User: The target is an endonuclease, an enzyme that cuts within nucleic acid strands, or possibly one domain of it.

Target sequence: MATKKPKLELEKETRERIASFFRSSGYVVQQEVKNPYGRADIIIKEYLPSGELRVHIVEVKRRNDSNSLKESISQLRHYAMHYGSNTKLYFCTSDKSKLSEESKRIMQANPDILYKVF

Starting binder, a 65-residue minibinder: SEEEEDERLLRKYERELRRLEREEARLEASGDSSGAARRALADVRAMRNEVRFDLFLVRERMARQ

Structure prediction before any mutation:
């Protein structure tokens, strides 16, 4: 029997499942990390064979409305200022509903930010 | 339907992952250590990792349905 979970528990569970996936894949994973420019939900550090560092910055939100997208994009961009050009930016949501027209425009304006549904 | 779309995405990502894994193996087997070859291998591995993540997400969604 499936039961509904509180919205905060679903977001935390999603964050933990994503972090677990990357840890099991051999990456260094940190959660709830701050730097001088902002905070990130999940930071994944990938050390390439060349010695180059690639950083994956993930924001996890329950909703996919325009306000959630704007907030997340701002947090992603501010946090990424610390790492320069070798970053990957992700917006992950458990909201399966179609993006509003405003949200679509926001994502079209930010093509380097990857939209993922969990 | 969402279920049909998720099944379509699953098949797509599985095919794409197999393609990228074959290309990775080919590049590894070539023995070419030039800068260009190293960049090509890194690019293929980056794409493979993104497909692995997408595949993980689709599988998790399908498991919840």
């Amino acid at each position: 029997m499936a039961t509904k979970k509180p919205k905060l528990e679903l977001e935390k569970e999603t964050r933990e499942r994503i972090a677990s996936f990357f840890r099991s894949s051999g990456y260094v994973v940190q959660q709830e990390v701050k730097n001088p420019y902002g905070r990130a939900d999940i930071i994944i550090k990938e050390y390439l064979p060349s010695g180059e560092l690639r950083v994956h910055i993930v924001e996890v939100k329950r909703r996919n409305d325009s306000n959630s997208l704007k907030e997340s994009i701002s947090q992603l961009r501010h946090y990424a200022m610390h790492y320069g050009s070798n970053t990957k930016l992700y917006f992950c949501t458990s909201d399966k509903s179609k993006l509003s027209e405003e949200s679509k425009r926001i994502m079209q304006a930010n093509p380097d930010i990857l939209y993922k549904v969990f | 339907s969402e279920e049909e779309e998720d099944e379509r995405l699953l098949r797509k990502y599985e095919r794409e992952l197999r393609r990228l894994e074959r290309e990775e193996a080919r590049l590894e087997a070539s023995g070419d250590s030039s800068g260009a070859a190293r960049r090509a291998l890194a690019d293929v591995r980056a794409m493979r990792n993104e497909v692995r993540f997408d595949l993980f997400l689709v599988r998790e969604r399908m498991a919840r349905q």

What is the site like?

Expert: It combines target helix residues R17, I18, F21, F22 and S25, strand residues including E46, R54, Y90, K116 and V117, and loop residues including Y27, K96 and F118. The binder meets it with its second helix. All structures and changes in binding here are computed, not measured. Each round makes replacements in the baseline, the best design so far, and only an improvement is carried forward.

User: Which direction does binding move with K12→R and D54→L?

Expert: Sharply downward, in the prediction, with no reliable bound structure. Binder K12, in the first helix, has no lasting target contact, but D54, in the second, forms a salt bridge with target K116. Leucine cannot supply that charge, making it the likelier culprit.

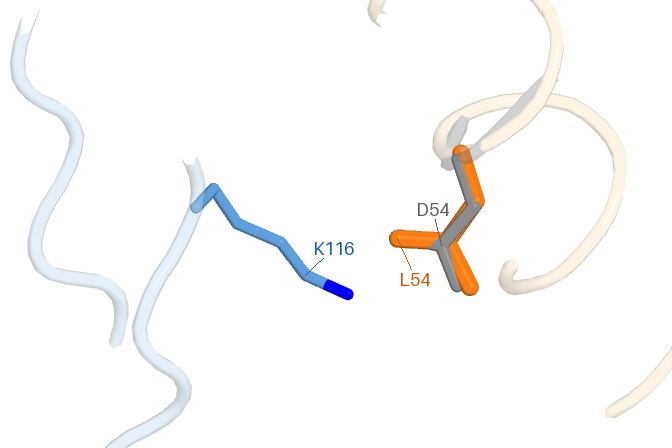
D54→L beside target K116, with the old side chain gray, the new one orange and target residues blue. Dashes in these pictures mark polar contacts in a single prediction; the description keeps to bonds found in a majority of the models.

User: With E24→M and E28→R, is binding tightened or loosened?

Expert: Seemingly neither, as modelled. These first-helix positions make no consistent target contact before or after. Binder R52 gains contact with target F21 and a hydrogen bond to target S25, without evident benefit.

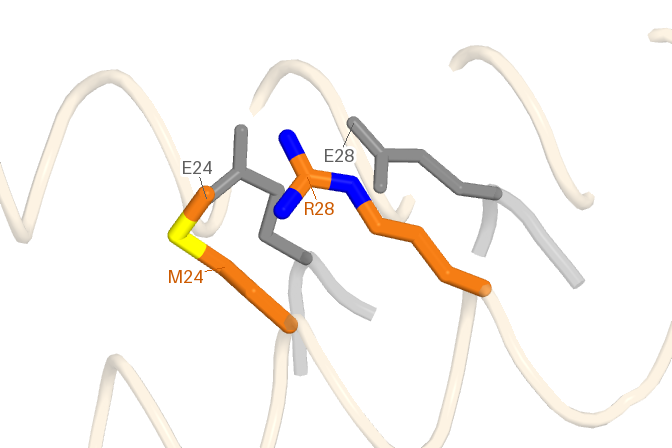
E24→M and E28→R, with no target residue near enough to draw.

User: How does binding shift, if at all, with R52→K and F56→L?

Expert: It is predicted to shift far downward, leaving no dependable pose. Binder R52 only grazes target F21, while F56 rests against target R17, I18, F21 and F118. The smaller leucine probably cannot cover that surface as a flat ring does.

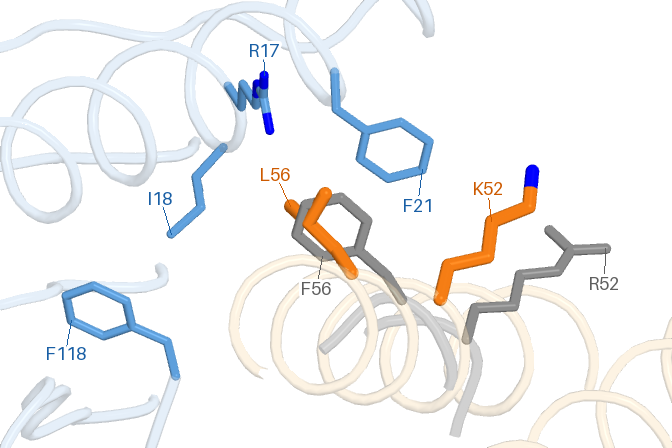
R52→K and F56→L with target R17, I18, F21 and F118.

User: Do D43→R and A46→D weaken binding?

Expert: No, they strengthen it in the prediction, and this becomes the baseline. Binder position 43 has no regular target contact either way. Binder A46 merely brushes target R54, whereas aspartate forms a salt bridge with it, plausibly outweighing repulsion from nearby target E46. Binder F53 also gains contact with target K116. Neither replacement can be credited alone.

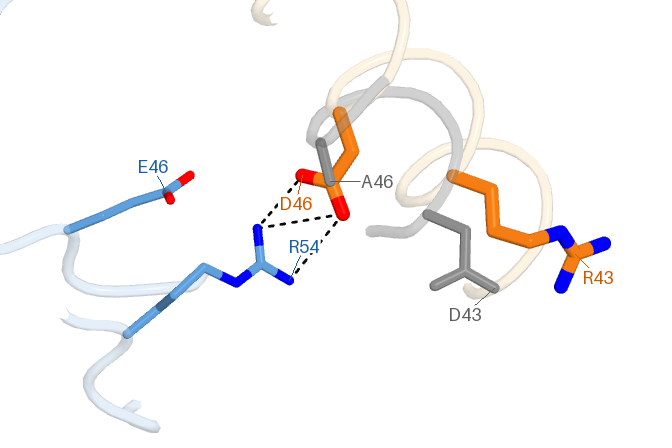
D43→R and A46→D with target E46 and R54.

User: Give a verdict on F53→Y and E60→A: tighter, looser, or the same?

Expert: Much looser, by prediction, and no convincing complex emerges. Binder F53 nestles among target I18, F21, F22, Y90 and K116, a largely nonpolar pocket where a hydroxyl may be costly to bury. Alanine also removes binder E60's salt bridge to target R17 and cannot match its reach toward target F118. Either could matter.

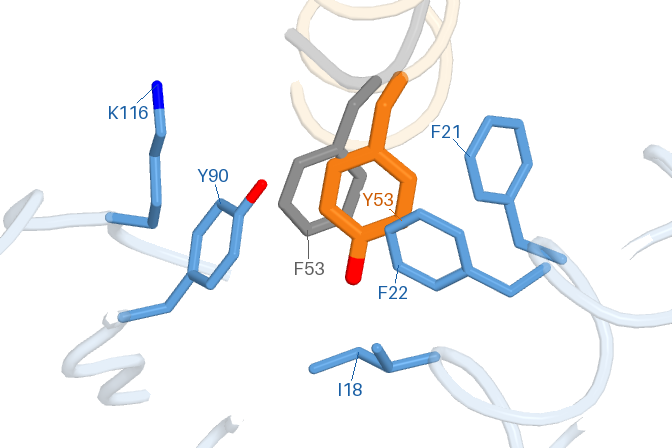
F53→Y with target I18, F21, F22, Y90 and K116.

User: Is the variant with E2→K and F53→W predicted to improve on the baseline?

Expert: No, it is a step backward. Binder position 2 loses its faint touch on target K96. Tryptophan reaches target V58 and C92 but gives up I18 and F21. Despite new contacts from binder R45 and R48, binder D54 loses its salt bridge and R61 its backbone hydrogen bond to target V117. The larger ring may be displacing the helix.

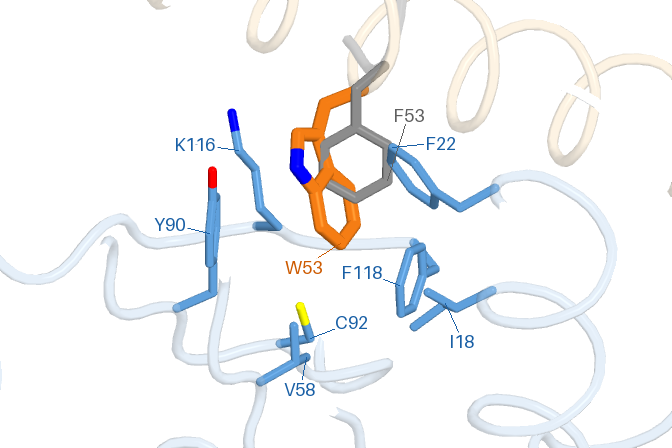
F53→W with target I18, F22, V58, Y90, C92, K116 and F118.

User: Which way does binding go with N49→G and F56→L?

Expert: Steeply downward, as computed, with no trustworthy placement. Glycine removes binder N49's hydrogen bond to target Y27 and tends to destabilize helices. Leucine again takes away the ring at binder position 56, so both are suspects.

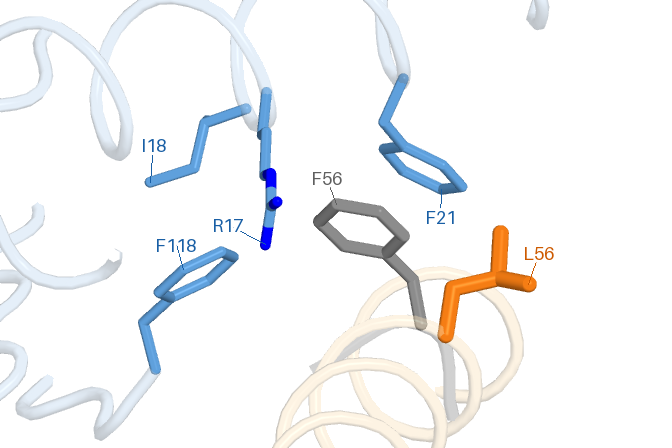
F56→L with target R17, I18, F21 and F118.

User: Do D54→S and R61→M tighten or loosen binding?

Expert: They loosen it greatly, by the look of the prediction, which finds no settled pose. Serine gives up the salt bridge to target K116. Binder R61 lies against target K96, V117 and F118 and hydrogen-bonds to the V117 backbone, a bond methionine's side chain cannot donate.

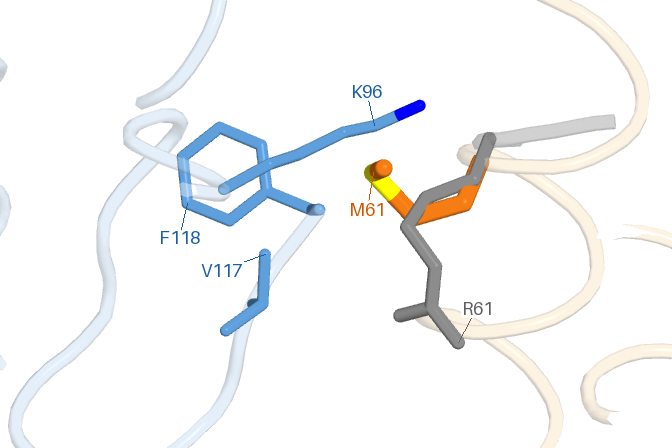
R61→M with target K96, V117 and F118.

User: How does binding shift with E24→M and E28→R on the current baseline?

Expert: It shifts upward in the prediction, and both are carried forward. Neither position holds a target contact, and binder R52 again gains target F21 and S25. The same pair makes no difference without binder R43 and D46, and the contacts do not explain why.

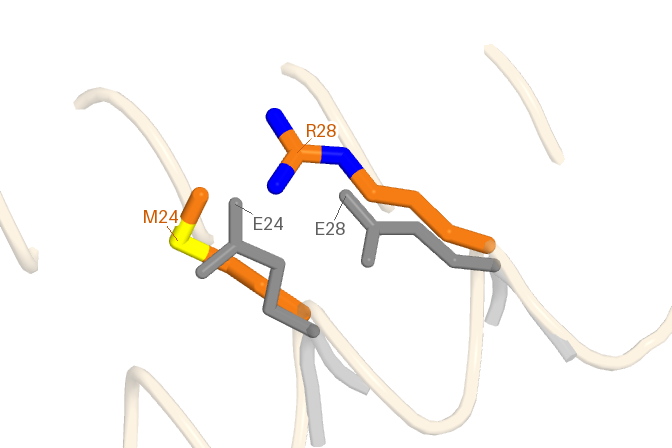
E24→M and E28→R, with no target residue close enough to show.

User: Do D46→Q and N49→L weaken binding?

Expert: No, predicted binding looks unaffected, so the baseline stays. Glutamine avoids the repulsion from target E46, trades the salt bridge for hydrogen bonds to target R54 and Y90, and touches target K88. Leucine swaps the hydrogen bond to target Y27 for packing against it and F22. Smaller rearrangements occur elsewhere, and gains and losses may cancel.

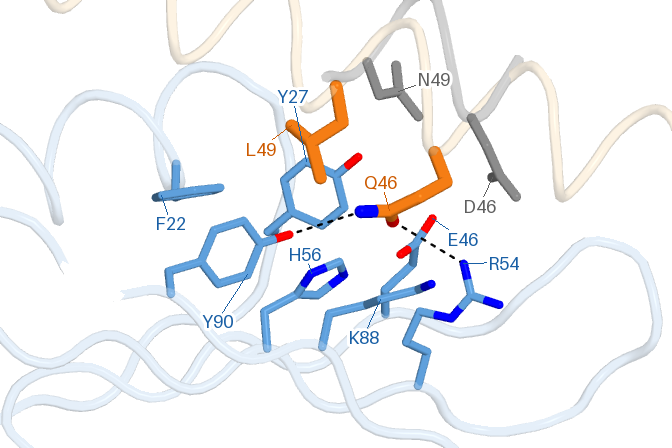
D46→Q and N49→L with target F22, Y27, E46, R54, K88 and Y90.

User: What is the verdict on F53→L and E60→D?

Expert: Far looser, as modelled. Leucine keeps target F21 and F22 but loses I18, Y90 and K116. The shorter aspartate retains the salt bridge to target R17 but no longer reaches F118. Binder F56 also slips from target I18 and F118, suggesting that the nonpolar core of the interface is underfilled.

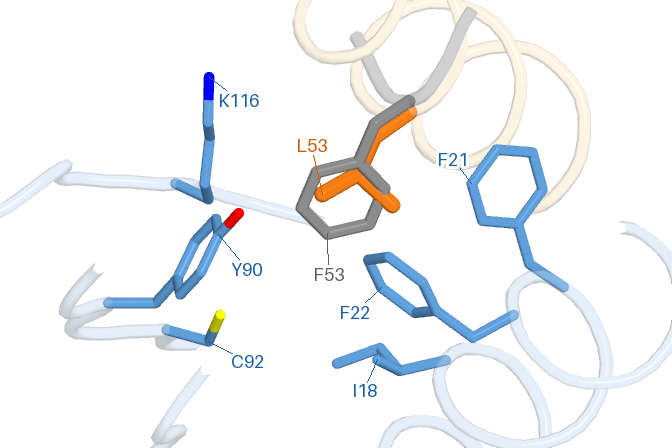
F53→L with target I18, F21, F22, Y90, C92 and K116.

User: Are N49→I and R52→F predicted to be an improvement?

Expert: No, a large step backward, without a credible bound arrangement. Neither side chain can make the old hydrogen bonds, from binder N49 to target Y27 and binder R52 to target S25. Leucine is tolerated at 49 alongside Q46, so isoleucine's branching or the new ring at 52 may matter more than the lost Y27 bond.

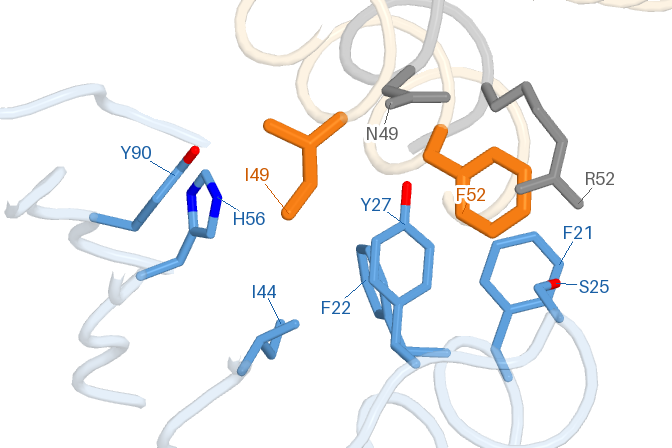
N49→I and R52→F with target F21, F22, S25, Y27 and Y90.

User: Which direction does binding move with F53→Y and R64→Q?

Expert: Far downward, in the prediction, and the binder's position becomes uncertain. Binder R64 leans on target F118 and hydrogen-bonds to its backbone, which the shorter glutamine may not reach. Both variants with tyrosine at 53 fare badly, consistent with a pocket that disfavors the hydroxyl.

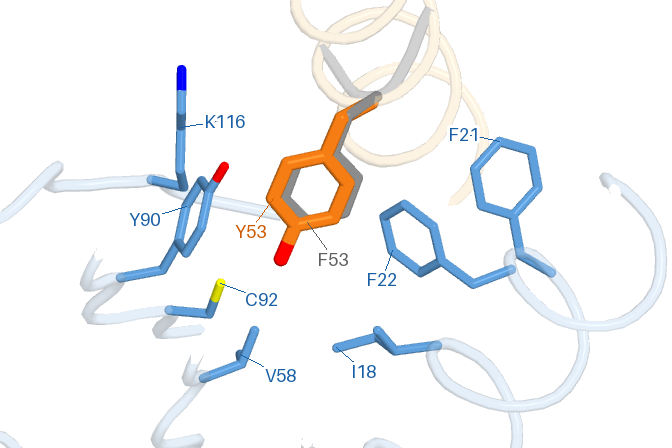
F53→Y with target I18, F21, F22, V58, Y90, C92 and K116.

User: With F56→Y and M62→W, is binding tightened or loosened?

Expert: Greatly loosened, going by the prediction, with no clear docking position. Binder M62 makes no lasting target contact, so suspicion falls on adding a hydroxyl where F56 meets target I18, F21 and F118. The bulky tryptophan could also disturb the binder itself.

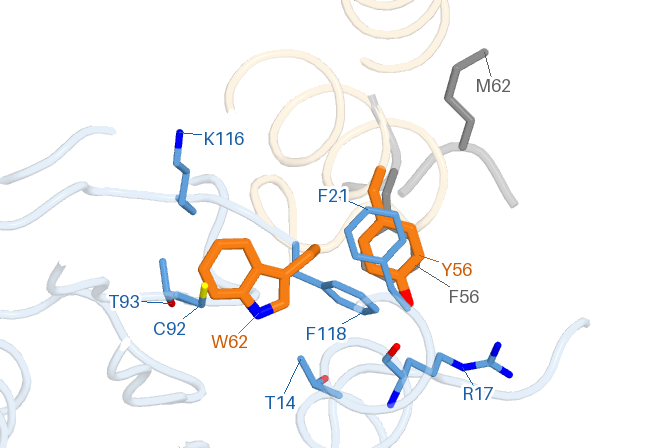
F56→Y and M62→W, with target residues including R17, F21, C92 and F118.

User: How does binding shift with V44→A and M62→L?

Expert: It shifts upward, as computed, giving a new baseline. Neither second-helix position holds a target contact before or after, though binder E2 now rests against target K96. Alanine favors helices more than valine, so a steadier binder is possible, but the contacts explain little.

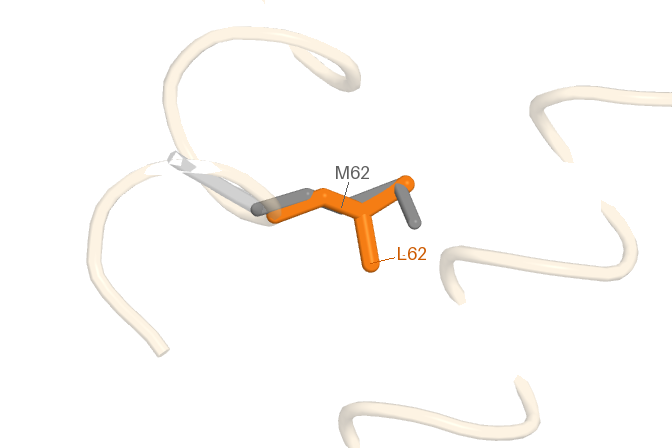
M62→L, with no target residue near enough to draw.

User: Do R45→K and F53→R weaken binding?

Expert: Yes, severely in the prediction, which yields no reliable complex. Binder R45 forms a salt bridge with target E46, near the like charge of target R54, and lysine preserves its charge. Arginine at 53 seems more disruptive, putting a positive charge into the nonpolar pocket beside target K116.

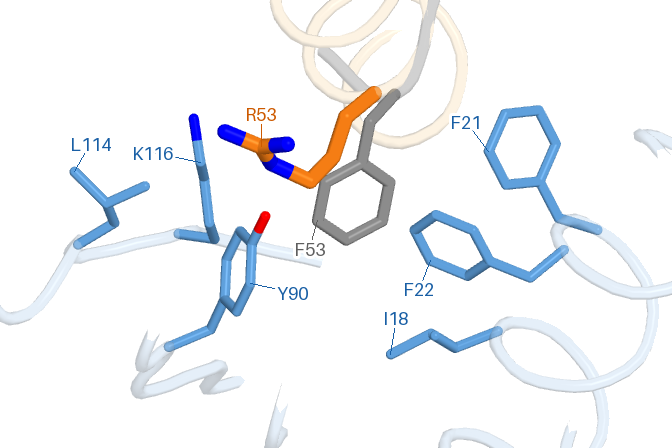
F53→R with target I18, F21, F22, Y90, L114 and K116.

User: Give a verdict on D6→E and F56→L.

Expert: Much looser, by prediction, with no dependable pose. Binder D6, in the first helix, only skims target K96, and glutamate keeps its charge. Leucine at 56 accompanies a steep drop with every partner tried, pointing to a need for the ring against target I18, F21 and F118.

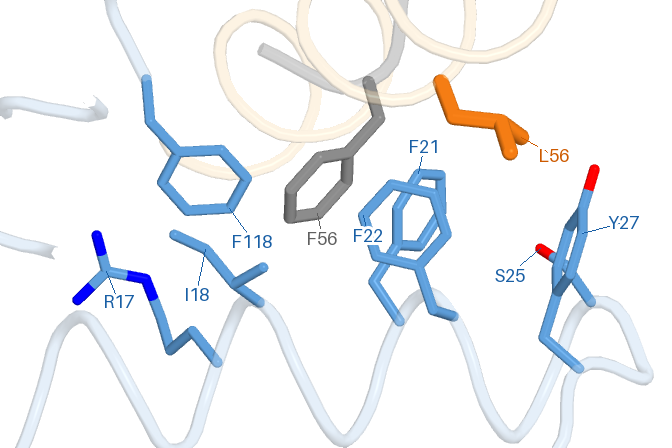
F56→L with target R17, I18, F21, F22, S25, Y27 and F118.

User: Is the variant with E2→Q and D54→Y predicted to beat the baseline?

Expert: No, it falls far behind and has no convincing pose. Glutamine removes the charge where binder E2 touches target K96, and tyrosine removes the salt bridge to target K116. Leucine, serine and tyrosine at 54 all accompany large losses, suggesting that the negative charge matters.

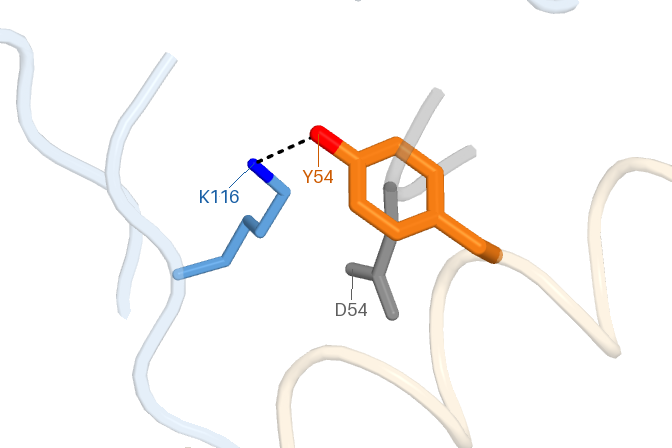
D54→Y beside target K116.

User: Which way does binding move with D46→N and R64→I?

Expert: Downward, as modelled. Asparagine escapes the repulsion from target E46 but reduces the salt bridge with target R54 to a hydrogen bond. Isoleucine still touches target F118 but loses the bond to its backbone, and binder E2 leaves target K96. Since neutral Q46 is tolerated alongside L49, position 64 may be the larger cost.

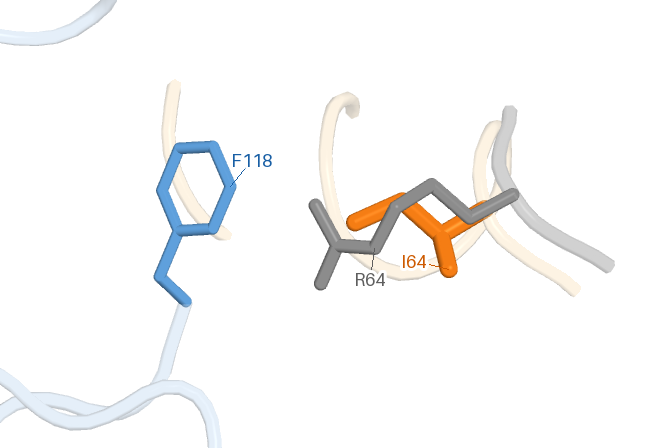
R64→I beside target F118.

User: Which design is best overall?

Expert: The one carrying E24→M, E28→R, D43→R, V44→A, A46→D and M62→L. It is predicted to bind far better than the start, with a confidently modelled interface.

Final sequence: SEEEEDERLLRKYERELRRLEREMARLRASGDSSGAARRALARARDMRNEVRFDLFLVRERLARQ

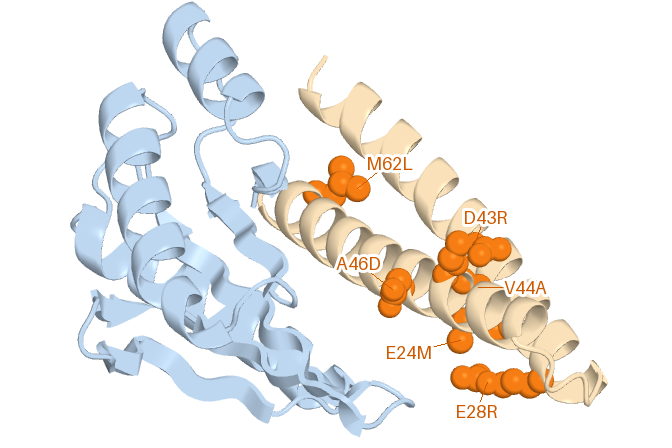
The whole final complex, with the target pale blue, the binder pale orange and side chains that differ from the start as orange spheres.

User: What does this target want from a binder?

Expert: The predictions favor phenylalanine at binder positions 53 and 56, covering the nonpolar surface around target I18, F21, F22, Y90 and F118, with L57 alongside. Around that core they favor charge pairs: binder D54 with target K116, binder E60 with target R17, and binder R45 and D46 with target E46 and R54. Binder R61 and R64 supply hydrogen bonds to the backbone of target V117 and F118, while binder N49 and R52 bond to target Y27 and S25. Positions 46 and 49 have some latitude, accepting glutamine and leucine together.

The predictions argue against smaller, larger, hydroxyl-bearing or charged side chains at 53, leucine or tyrosine at 56, a neutral residue at 54, and giving up the arginines at 61 and 64. Replacements always come in pairs here, so these individual preferences are inferences. The predicted gains come from keeping the core intact while changing its rim and positions away from the target.